# Redesigning a minibinder against dihydrofolate reductase, one mutation at a time

Our target was dihydrofolate reductase from Actinomycetota.

Target sequence: MKLIAIAIVAANGVIGDGVDQPFKFSEDFARFKRVTMGHPLIMGRKTFDSMGLLPGRFSIVITRTPEKLDFPLDKKGTPRAIAVSSLEEAIGEASKRADVAYVLGGGQIYRAAMDYLDEIDLTEVPKDAEGTVTFPELGVQWQEVSREPRSEFDFVTYRRAL

The binder was a minibinder of 68 residues. Starting design: MEYKMVKLSKEEVEKLLKMSKKELKEFVIKQKEKGILLRPENPNDYTEEIEKLVDLFMGTTIEELKNQ

The predicted pose of the binder on its target:
């Protein structure tokens, strides 16, 4: 299974304040929908509380108390999401369902996922933002493999070299 | 275009769910043209209908809406 992190990041590395993203672009939200459609989404509890359930995408929510979460069922009686207590469990659940899964954050989830990621998809905004939550620094093992310029940001893909 | 996020109360969401599909599409286009993205205040309290509404607000561009 290929594991991909997806995030919007400011020039100073900020991805949020723990609740909200620093920048909101309709084109970025539309791209997020397009690339993630049909794939499992791995996220922390705070990110799930902010984002909610998304059509056509199965949510795997990492929380210390998975037993406290209950999720609505789809029309076939299948839960729309599951809760798990670790990233490793979340990756295992995603691999049962698909060949590609996306990691949505927050900051602690991105940091825990770095050693498991195959790719990192960033929306890079060339402006600083206020916030204490940052995307992990990409080490030398991360190679930029594409950049799609837009008027206010770039869509950038990084791949692990080895 | 950078957008401002505006949170909707439960009552505001319920009013939007009563709109026809055409009325809702026109409303959403107007908000996006003003640089406004709407989201419900409590996204996890949603039914499937509200989930589709949020996807329309957040996951669809003006161009996509006009081409539907």
């Amino acid at each position: 299974m290929k594991l991909i992190a997806i995030a919007i990041v400011a020039a100073n590395g900020v991805i949020g304040d723990g609740v909200d993203q620093p920048f909101k672009f309709s084109e970025d939200f539309a791209r997020f929908k397009r690339v993630t459609m049909g794939h499992p989404l791995i996220m922390g509890r705070k990110t799930f509380d902010s984002m909610g359930l998304l059509p056509g995408r199965f949510s795997i929510v990492i929380t210390r108390t998975p037993e406290k979460l209950d999720f609505p069922l789809d029309k076939k009686g299948t839960p729309r999401a599951i809760a798990v207590s670790s990233l490793e469990e979340a990756i295992g659940e995603a691999s049962k369902r698909a060949d590609v899964a996306y990691v949505l954050g927050g900051g602690q989830i991105y940091r825990a996922a770095m050693d498991y990621l195959d790719e990192i998809d960033l929306t890079e905004v060339p402006k600083d933002a206020e916030g204490t939550v940052t995307f992990p620094e990409l080490g030398v093992q991360w190679q930029e493999v594409s950049r799609e310029p837009r008027s206010e940001f770039d869509f950038v893909t990084y791949r692990r070299a080895l | 275009m950078e957008y401002k996020m505006v949170k909707l109360s439960k009552e505001e969401v319920e009013k939007l769910l009563k709109m026809s599909k055409k009325e809702l599409k026109e409303f959403v286009i107007k908000q996006k043209e003003k640089g406004i993205l709407l989201r419900p205040e409590n996204p996890n309290d949603y039914t499937e209908e509200i989930e589709k509404l949020v996807d329309l607000f957040m996951g669809t561009t003006i161009e996509e809406l006009k081409n539907q």

Everything I'll say about structure or binding came from computed predictions; nobody measured any of it.

## D to Y at position 55

The first design carried one mutation on the binder's third helix, D to Y at position 55. The predicted verdict was destabilizing for binding, so the start remained the best design so far. Aspartate is small and negatively charged; tyrosine is bulky, aromatic and neutral. Neither complex was placed reliably, so we had no contacts to explain the drop.

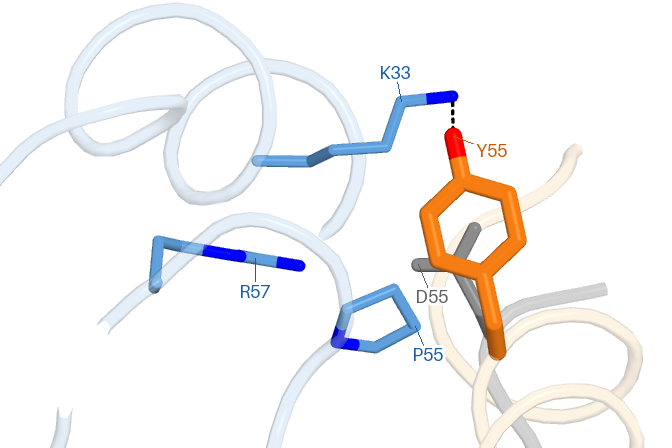
D55Y on the binder, old side chain gray and new one orange, with the target's K33, P55 and R57 in blue. Here and below, any dashes link polar atoms that lie close in one sampled model; the text follows the consensus of the predictions, so the two can differ.

## N to S at position 44

Next came N to S at position 44, in a binder loop. Introduced into the start, it was predicted to have about no effect on binding to the target, and it was not carried forward. Serine is shorter than asparagine but still polar. With both poses uncertain, we couldn't say what either side chain did at the interface.

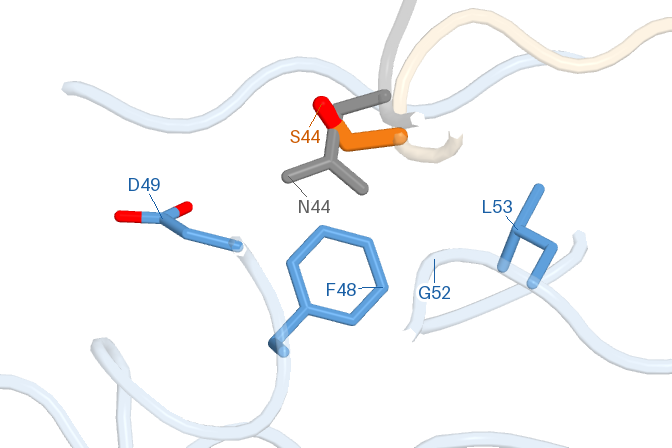
N44S on the binder, with the target's F48, D49, G52 and L53.

## R to V at position 39

Here R became V at position 39, on the binder's second strand. With valine in place, the binder appeared in the predictions to underperform the best design so far, which stayed unchanged. The mutation swapped a long, positively charged side chain for a short greasy one. Again there was no dependable pose, so the cause stayed open.

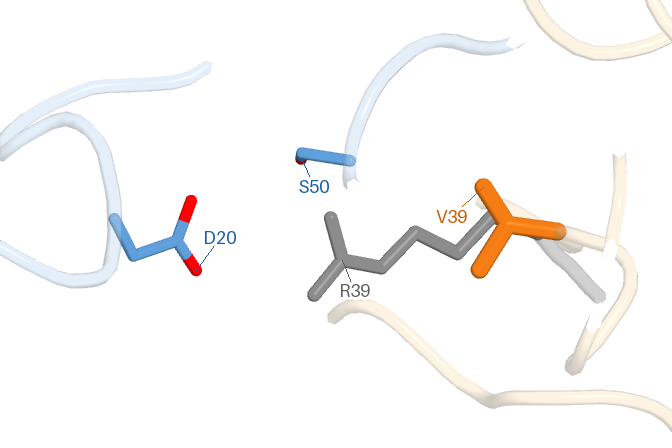
R39V on the binder, with the target's D20 and S50.

## L to Q at position 37, D to N at 45, E to L at 51

This design combined three mutations: L to Q at position 37 on the second strand, D to N at 45 in a loop, and E to L at 51 on the third helix. The model expected binding to rise, and the triple mutant became the best design so far.

It also had a usable pose. The binder's L51 lay against the target's L53, L54, P55 and R80. Q37 made slight contact with F29, and N45 with L53 and P72. A greasy leucine plausibly suits that largely nonpolar patch better than a charged glutamate, but the three mutations were never separated.

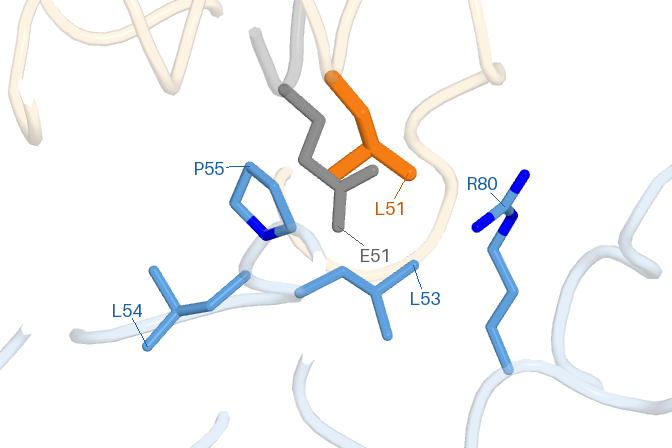
E51L on the binder, with the target's L53, L54, P55 and R80.

## D to L at position 55

We returned to position 55, this time with D to L. The prediction was strongly destabilizing for binding, and the mutation was dropped. In the best design so far, D55 formed a salt bridge with the target's K33 and rested against P55. Leucine has no charge to offer K33, which probably hurt. The variant's own pose was unreliable, so its new contacts are unknown.

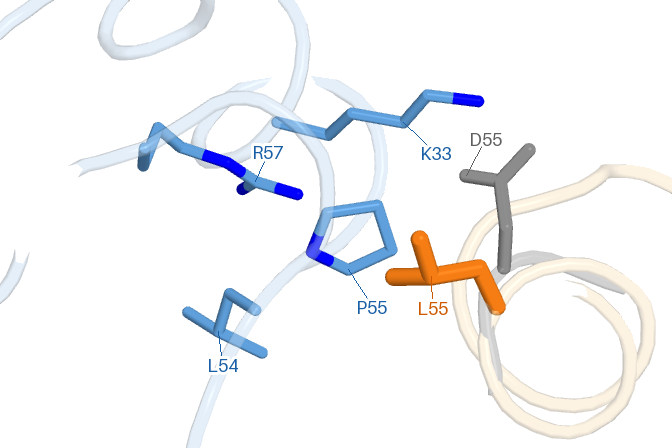
D55L, the variant laid onto the earlier design's pose, with the target's K33, L54, P55 and R57.

## N to S at position 44, D to V at 55, M to S at 58

Three mutations went in together: N to S at 44, D to V at 55 and M to S at 58. Introduced into this binder, they were predicted to impair binding to the target severely, and none was kept.

Before the change, N44 touched the target's F48 and hydrogen-bonded to D49, D55 held its salt bridge with K33, and M58, in a loop, lay against F29. Valine, like leucine, can't replace aspartate's charge. That may be part of the loss, but this design can't divide the blame, and its pose was unreliable.

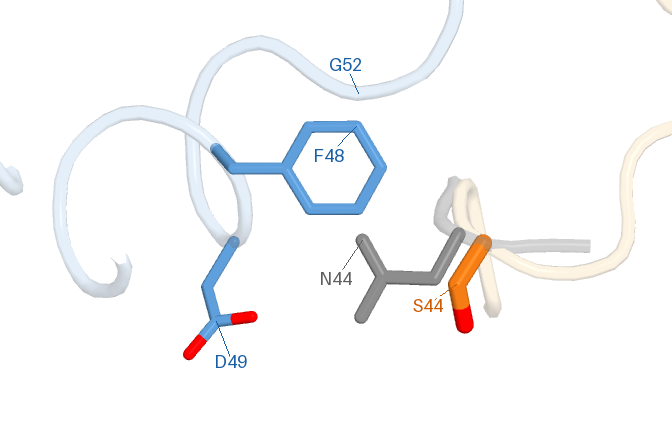
N44S, the variant laid onto the earlier design's pose, with the target's F48, D49 and G52.

## D to N at position 55

Now a gentler test: D to N at position 55. With asparagine there, the binder was predicted to underperform the best design so far, which we retained. Asparagine is nearly the same size as aspartate and still polar, but it is neutral. The likeliest reading is that the negative charge facing the target's K33 mattered, though once more the variant had no trustworthy pose.

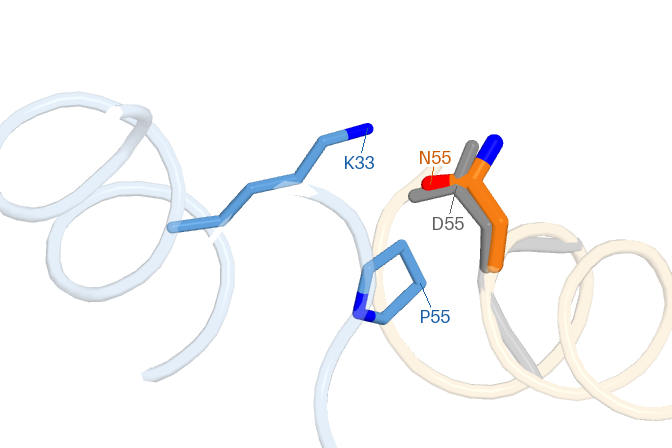
D55N, the variant laid onto the earlier design's pose, with the target's K33 and P55.

## Y to N at position 3

Near the binder's start, Y became N at position 3. The model expected binding to fall, and tyrosine stayed. Y3 had paired backbone to backbone with the target's K24, while its side chain covered K24, F25 and S26. Asparagine is smaller and lacks the aromatic ring, so it probably offered less surface to cover them. Its own contacts couldn't be read.

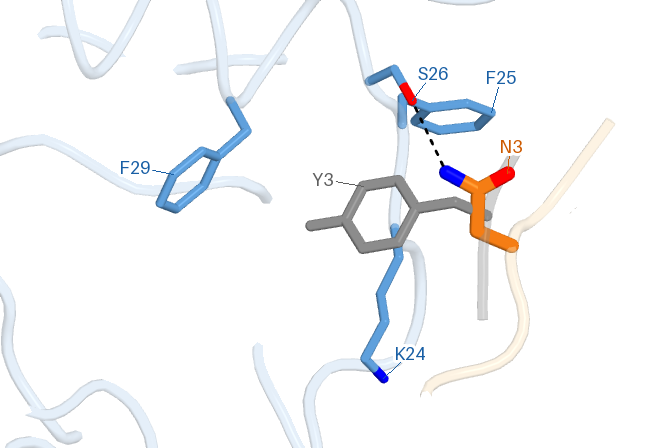
Y3N on the binder, with the target's K24, F25, S26 and F29.

## K to D at position 7, E to D at 48

Two mutations came next: K to D at position 7, on the first strand, and E to D at 48, on the third helix. The predicted verdict was strongly stabilizing for binding, and both were carried forward.

Position 7 had no lasting contact with the target before or after. At 48, aspartate kept what glutamate had: contact with the target's K75 and a salt bridge with R80. Elsewhere T60 gained a hydrogen bond to K33, while P43 lost its contact with G52. Those small shifts don't explain so large a gain, and we can't say which mutation earned it.

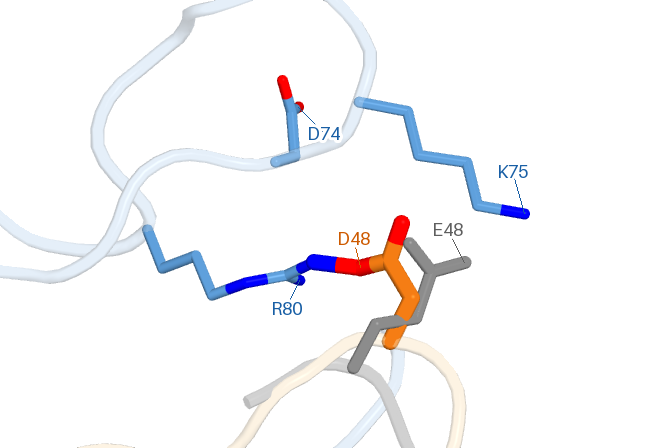
E48D on the binder, with the target's D74, K75 and R80.

## N to Y at position 45, D to Q at 48, M to I at 58

This design joined N to Y at 45, D to Q at 48 and M to I at 58. Introduced together, they were predicted to impair binding to the target badly, and the best design so far stood.

N45 had made only light contact with the target's L53 and P72, D48 had its salt bridge with R80, and M58 lay against F29. Glutamine is neutral, so it couldn't keep that salt bridge, a plausible contributor. The pose was unreliable and the mutations remain entangled.

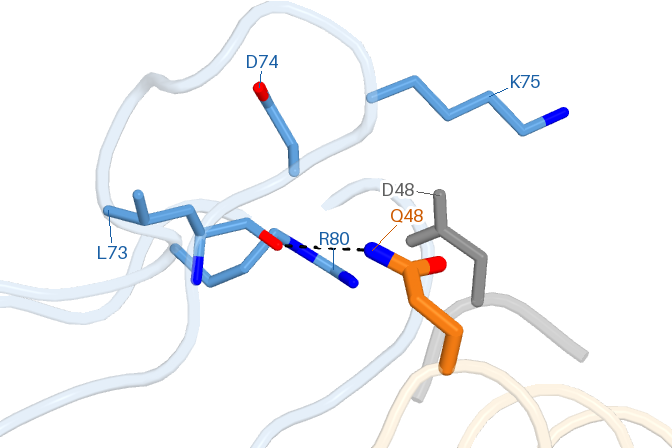
D48Q on the binder, with the target's L73, D74, K75 and R80.

## N to Y at position 44

Position 44 came back with N to Y. With tyrosine in place, the binder was predicted to underperform the best design so far, and asparagine stayed.

Curiously, Y44 made more contacts: hydrogen bonds to the target's R45 and D49, and packing against F48, D49, L69 and F71. Meanwhile V54 lost its contact with P55, and T60 its hydrogen bond to K33. Perhaps the bulky ring gained its contacts at the expense of others. More contact did not mean better predicted binding.

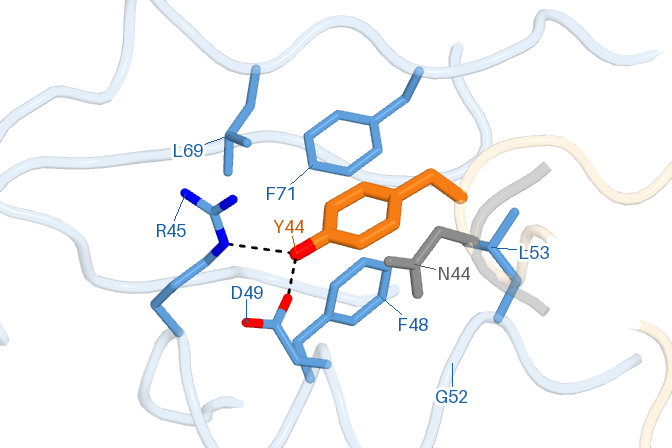
N44Y on the binder, with the target's R45, F48, D49, G52, L53, L69 and F71.

## D to E at position 48, L to E at 51

Two third-helix mutations followed, D to E at 48 and L to E at 51. The model expected binding to fall steeply, and we kept D48 and L51.

L51 had been covering the target's L53, L54, P55 and R80. Glutamate there puts a charge against mostly greasy neighbors, a likely problem. Glutamate at 48 had held the same salt bridge in an earlier best design, so it's the less obvious suspect, but the pair wasn't separated and the pose was unreliable.

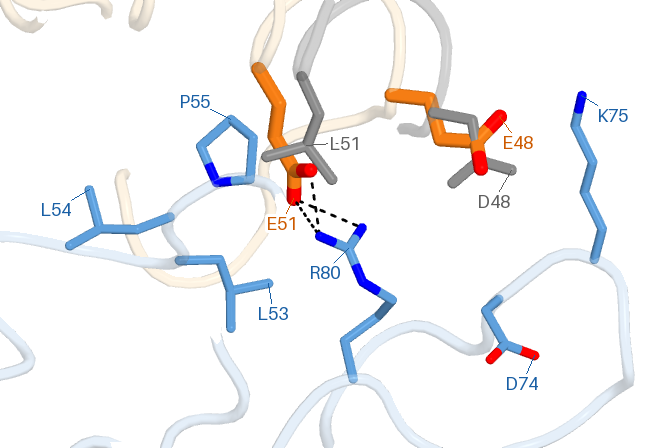
L51E and D48E on the binder, with the target's L53, L54, P55, D74, K75 and R80.

## K to Q at position 32

K to Q at position 32 sat on the binder's second helix, away from the target. The predicted verdict was strongly stabilizing for binding, making this the best design so far. The mutation removed a positive charge, yet neither side chain had a lasting target contact. Elsewhere M5 and Q37 now rested against the target's F29, and P43 against G52. Those contacts fit the gain, but how position 32 produced them isn't clear.

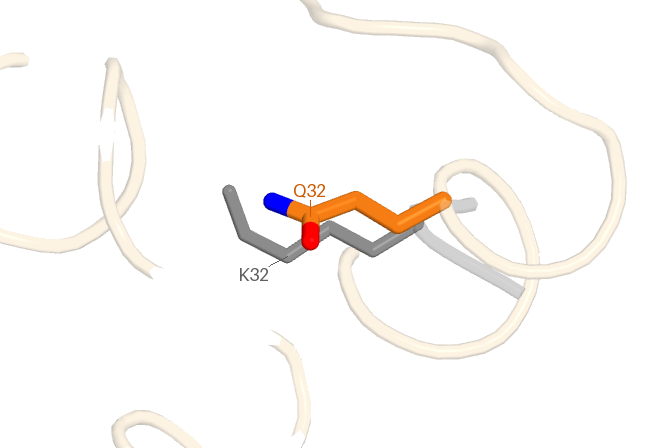
K32Q on the binder, with no target residue close enough to be drawn.

## V to I at position 54

On the third helix, V became I at position 54. Introduced into this binder, it was predicted to improve binding to the target, and it was carried forward. Both side chains lay against the target's P55; isoleucine is slightly larger and equally greasy, so it may fill that contact better. D48 also gained a hydrogen bond to the backbone of K75, while T60 lost its bond to K33.

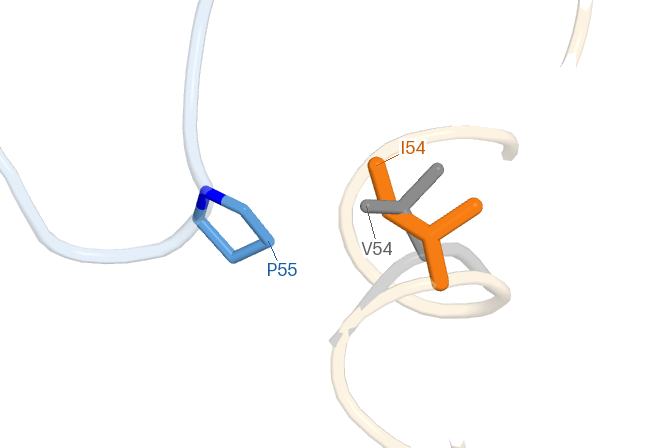
V54I on the binder, with the target's P55.

## N to D at position 44, I to M at 54, T to Q at 60

Three mutations arrived together: N to D at 44, I to M at 54 and T to Q at 60. With them in place, the binder was predicted to fall far behind the best design so far, which was kept.

D44 lost N44's contact with the target's F48, perhaps because a charge suits that aromatic neighbor poorly. M54 still touched P55, and Q60 lightly met A30 and K33. But P43 lost its backbone pairing with L53, L51 its contact with L53, and D48 its hydrogen bond to K75. No single mutation can be blamed.

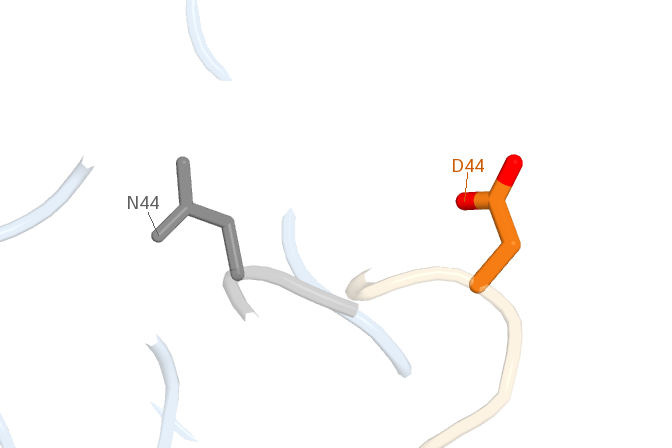
N44D, the old binder laid onto the new pose, with no target residue close enough to be drawn.

## D to P at position 48

Position 48 was then tested alone, D to P. The model expected binding to fall sharply, and aspartate stayed. D48 had touched the target's D74, hydrogen-bonded to the backbone of K75 and formed a salt bridge with R80. Proline's side chain has no charge and can do neither of the last two, the likely reason for the loss. The variant's pose was unreliable.

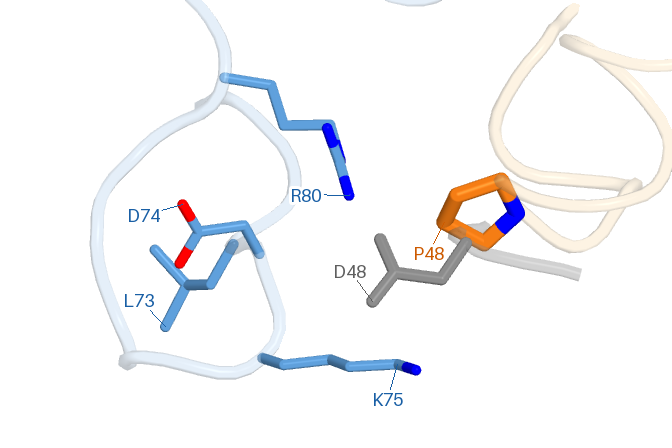
D48P, the variant laid onto the earlier design's pose, with the target's L73, D74, K75 and R80.

## M to K at position 1

At the very first residue, M became K. The predicted verdict was strongly destabilizing for binding, so methionine remained. K1 kept the backbone pairing with the target's S26 but lost a second backbone hydrogen bond to it. D48 lost its bond to K75's backbone, while T60 regained one to K33. These modest changes don't fully account for so large a drop.

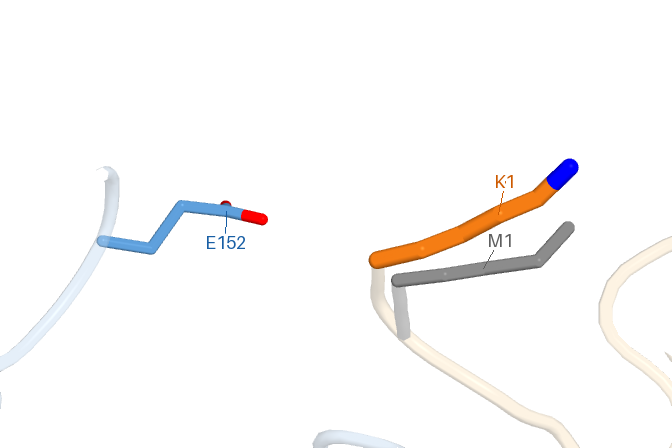
M1K on the binder, with the target's E152.

## M to F at position 5

On the first strand, M became F at position 5. Introduced into this binder, it was predicted to impair binding to the target severely, and it was discarded. F5 still met the target's F29 and added K24. However, P43 lost its backbone pairing with L53, and Y46 its contact there. The rigid, bulkier ring may have fitted less well than flexible methionine.

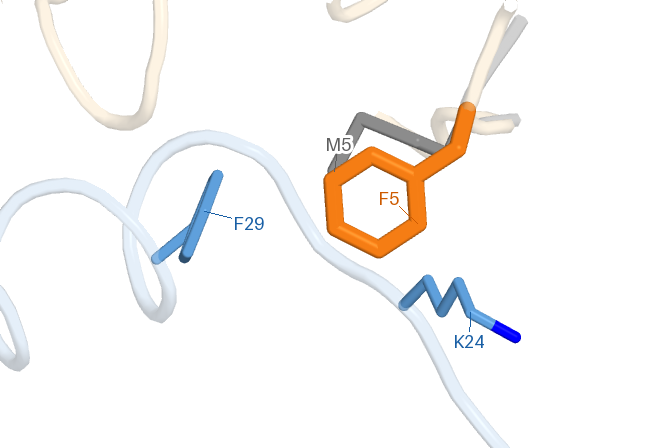
M5F on the binder, with the target's K24 and F29.

## Y to A at position 46, D to N at 55, G to P at 59

The last design combined Y to A at 46, D to N at 55 and G to P at 59. With all three in place, the binder was predicted to fall far short of the best design so far.

Y46 had covered the target's L53, D55 had bridged to K33, and G59 had lightly met F29, A30 and K33. Asparagine's missing charge probably contributed, as it may have when tested alone. Alanine also offers far less surface than tyrosine, but the shares can't be separated, and the pose was unreliable.

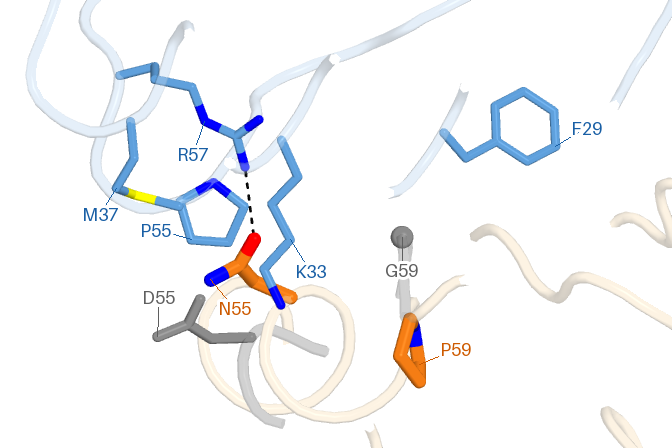
D55N and G59P on the binder, with the target's F29, K33, M37, P55 and R57.

## The best design overall

The overall best was therefore the design completed by V to I at position 54, predicted to bind far better than the start. It carried L37Q, D45N, E51L, K7D, E48D, K32Q and V54I.

Final sequence: MEYKMVDLSKEEVEKLLKMSKKELKEFVIKQQEKGIQLRPENPNNYTDEILKLIDLFMGTTIEELKNQ

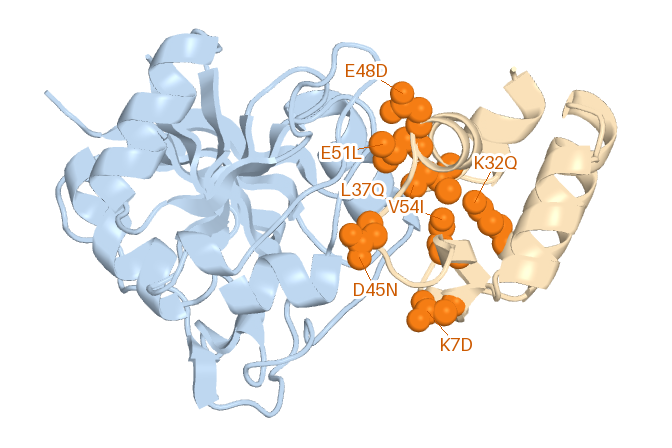
The whole final complex, target pale blue and binder pale orange, with the side chains that differ from the start as orange spheres.

## What this target wants from a binder

The predictions favor a negative charge at binder position 55, facing the target's K33: tyrosine, leucine, valine and asparagine all went with losses, though valine was tested only in company. They also favor an acid at 48, near K75 and R80. Proline failed there alone; aspartate's edge over glutamate is unproven.

Between those acids, the helix needs greasy side chains: leucine at 51 against L53, L54 and P55, and isoleucine at 54 against P55. The evidence at 51 comes only from combined mutations.

At the other end, keep tyrosine at 3 over K24 and F25, and methionine at 5 against F29. Methionine at 1 is also favored, for reasons the contacts leave unclear. Methionine at 58 and tyrosine at 46 look useful, but were changed only alongside others. At 44, asparagine is the safe choice: serine alone was neutral in the start, and tyrosine cost binding despite its extra contacts.

So avoid neutralizing the acids, putting charge into the greasy patch, or judging a mutation by its contact count. And don't ignore positions away from the interface: K to Q at 32 touched nothing on the target, yet brought a large predicted gain.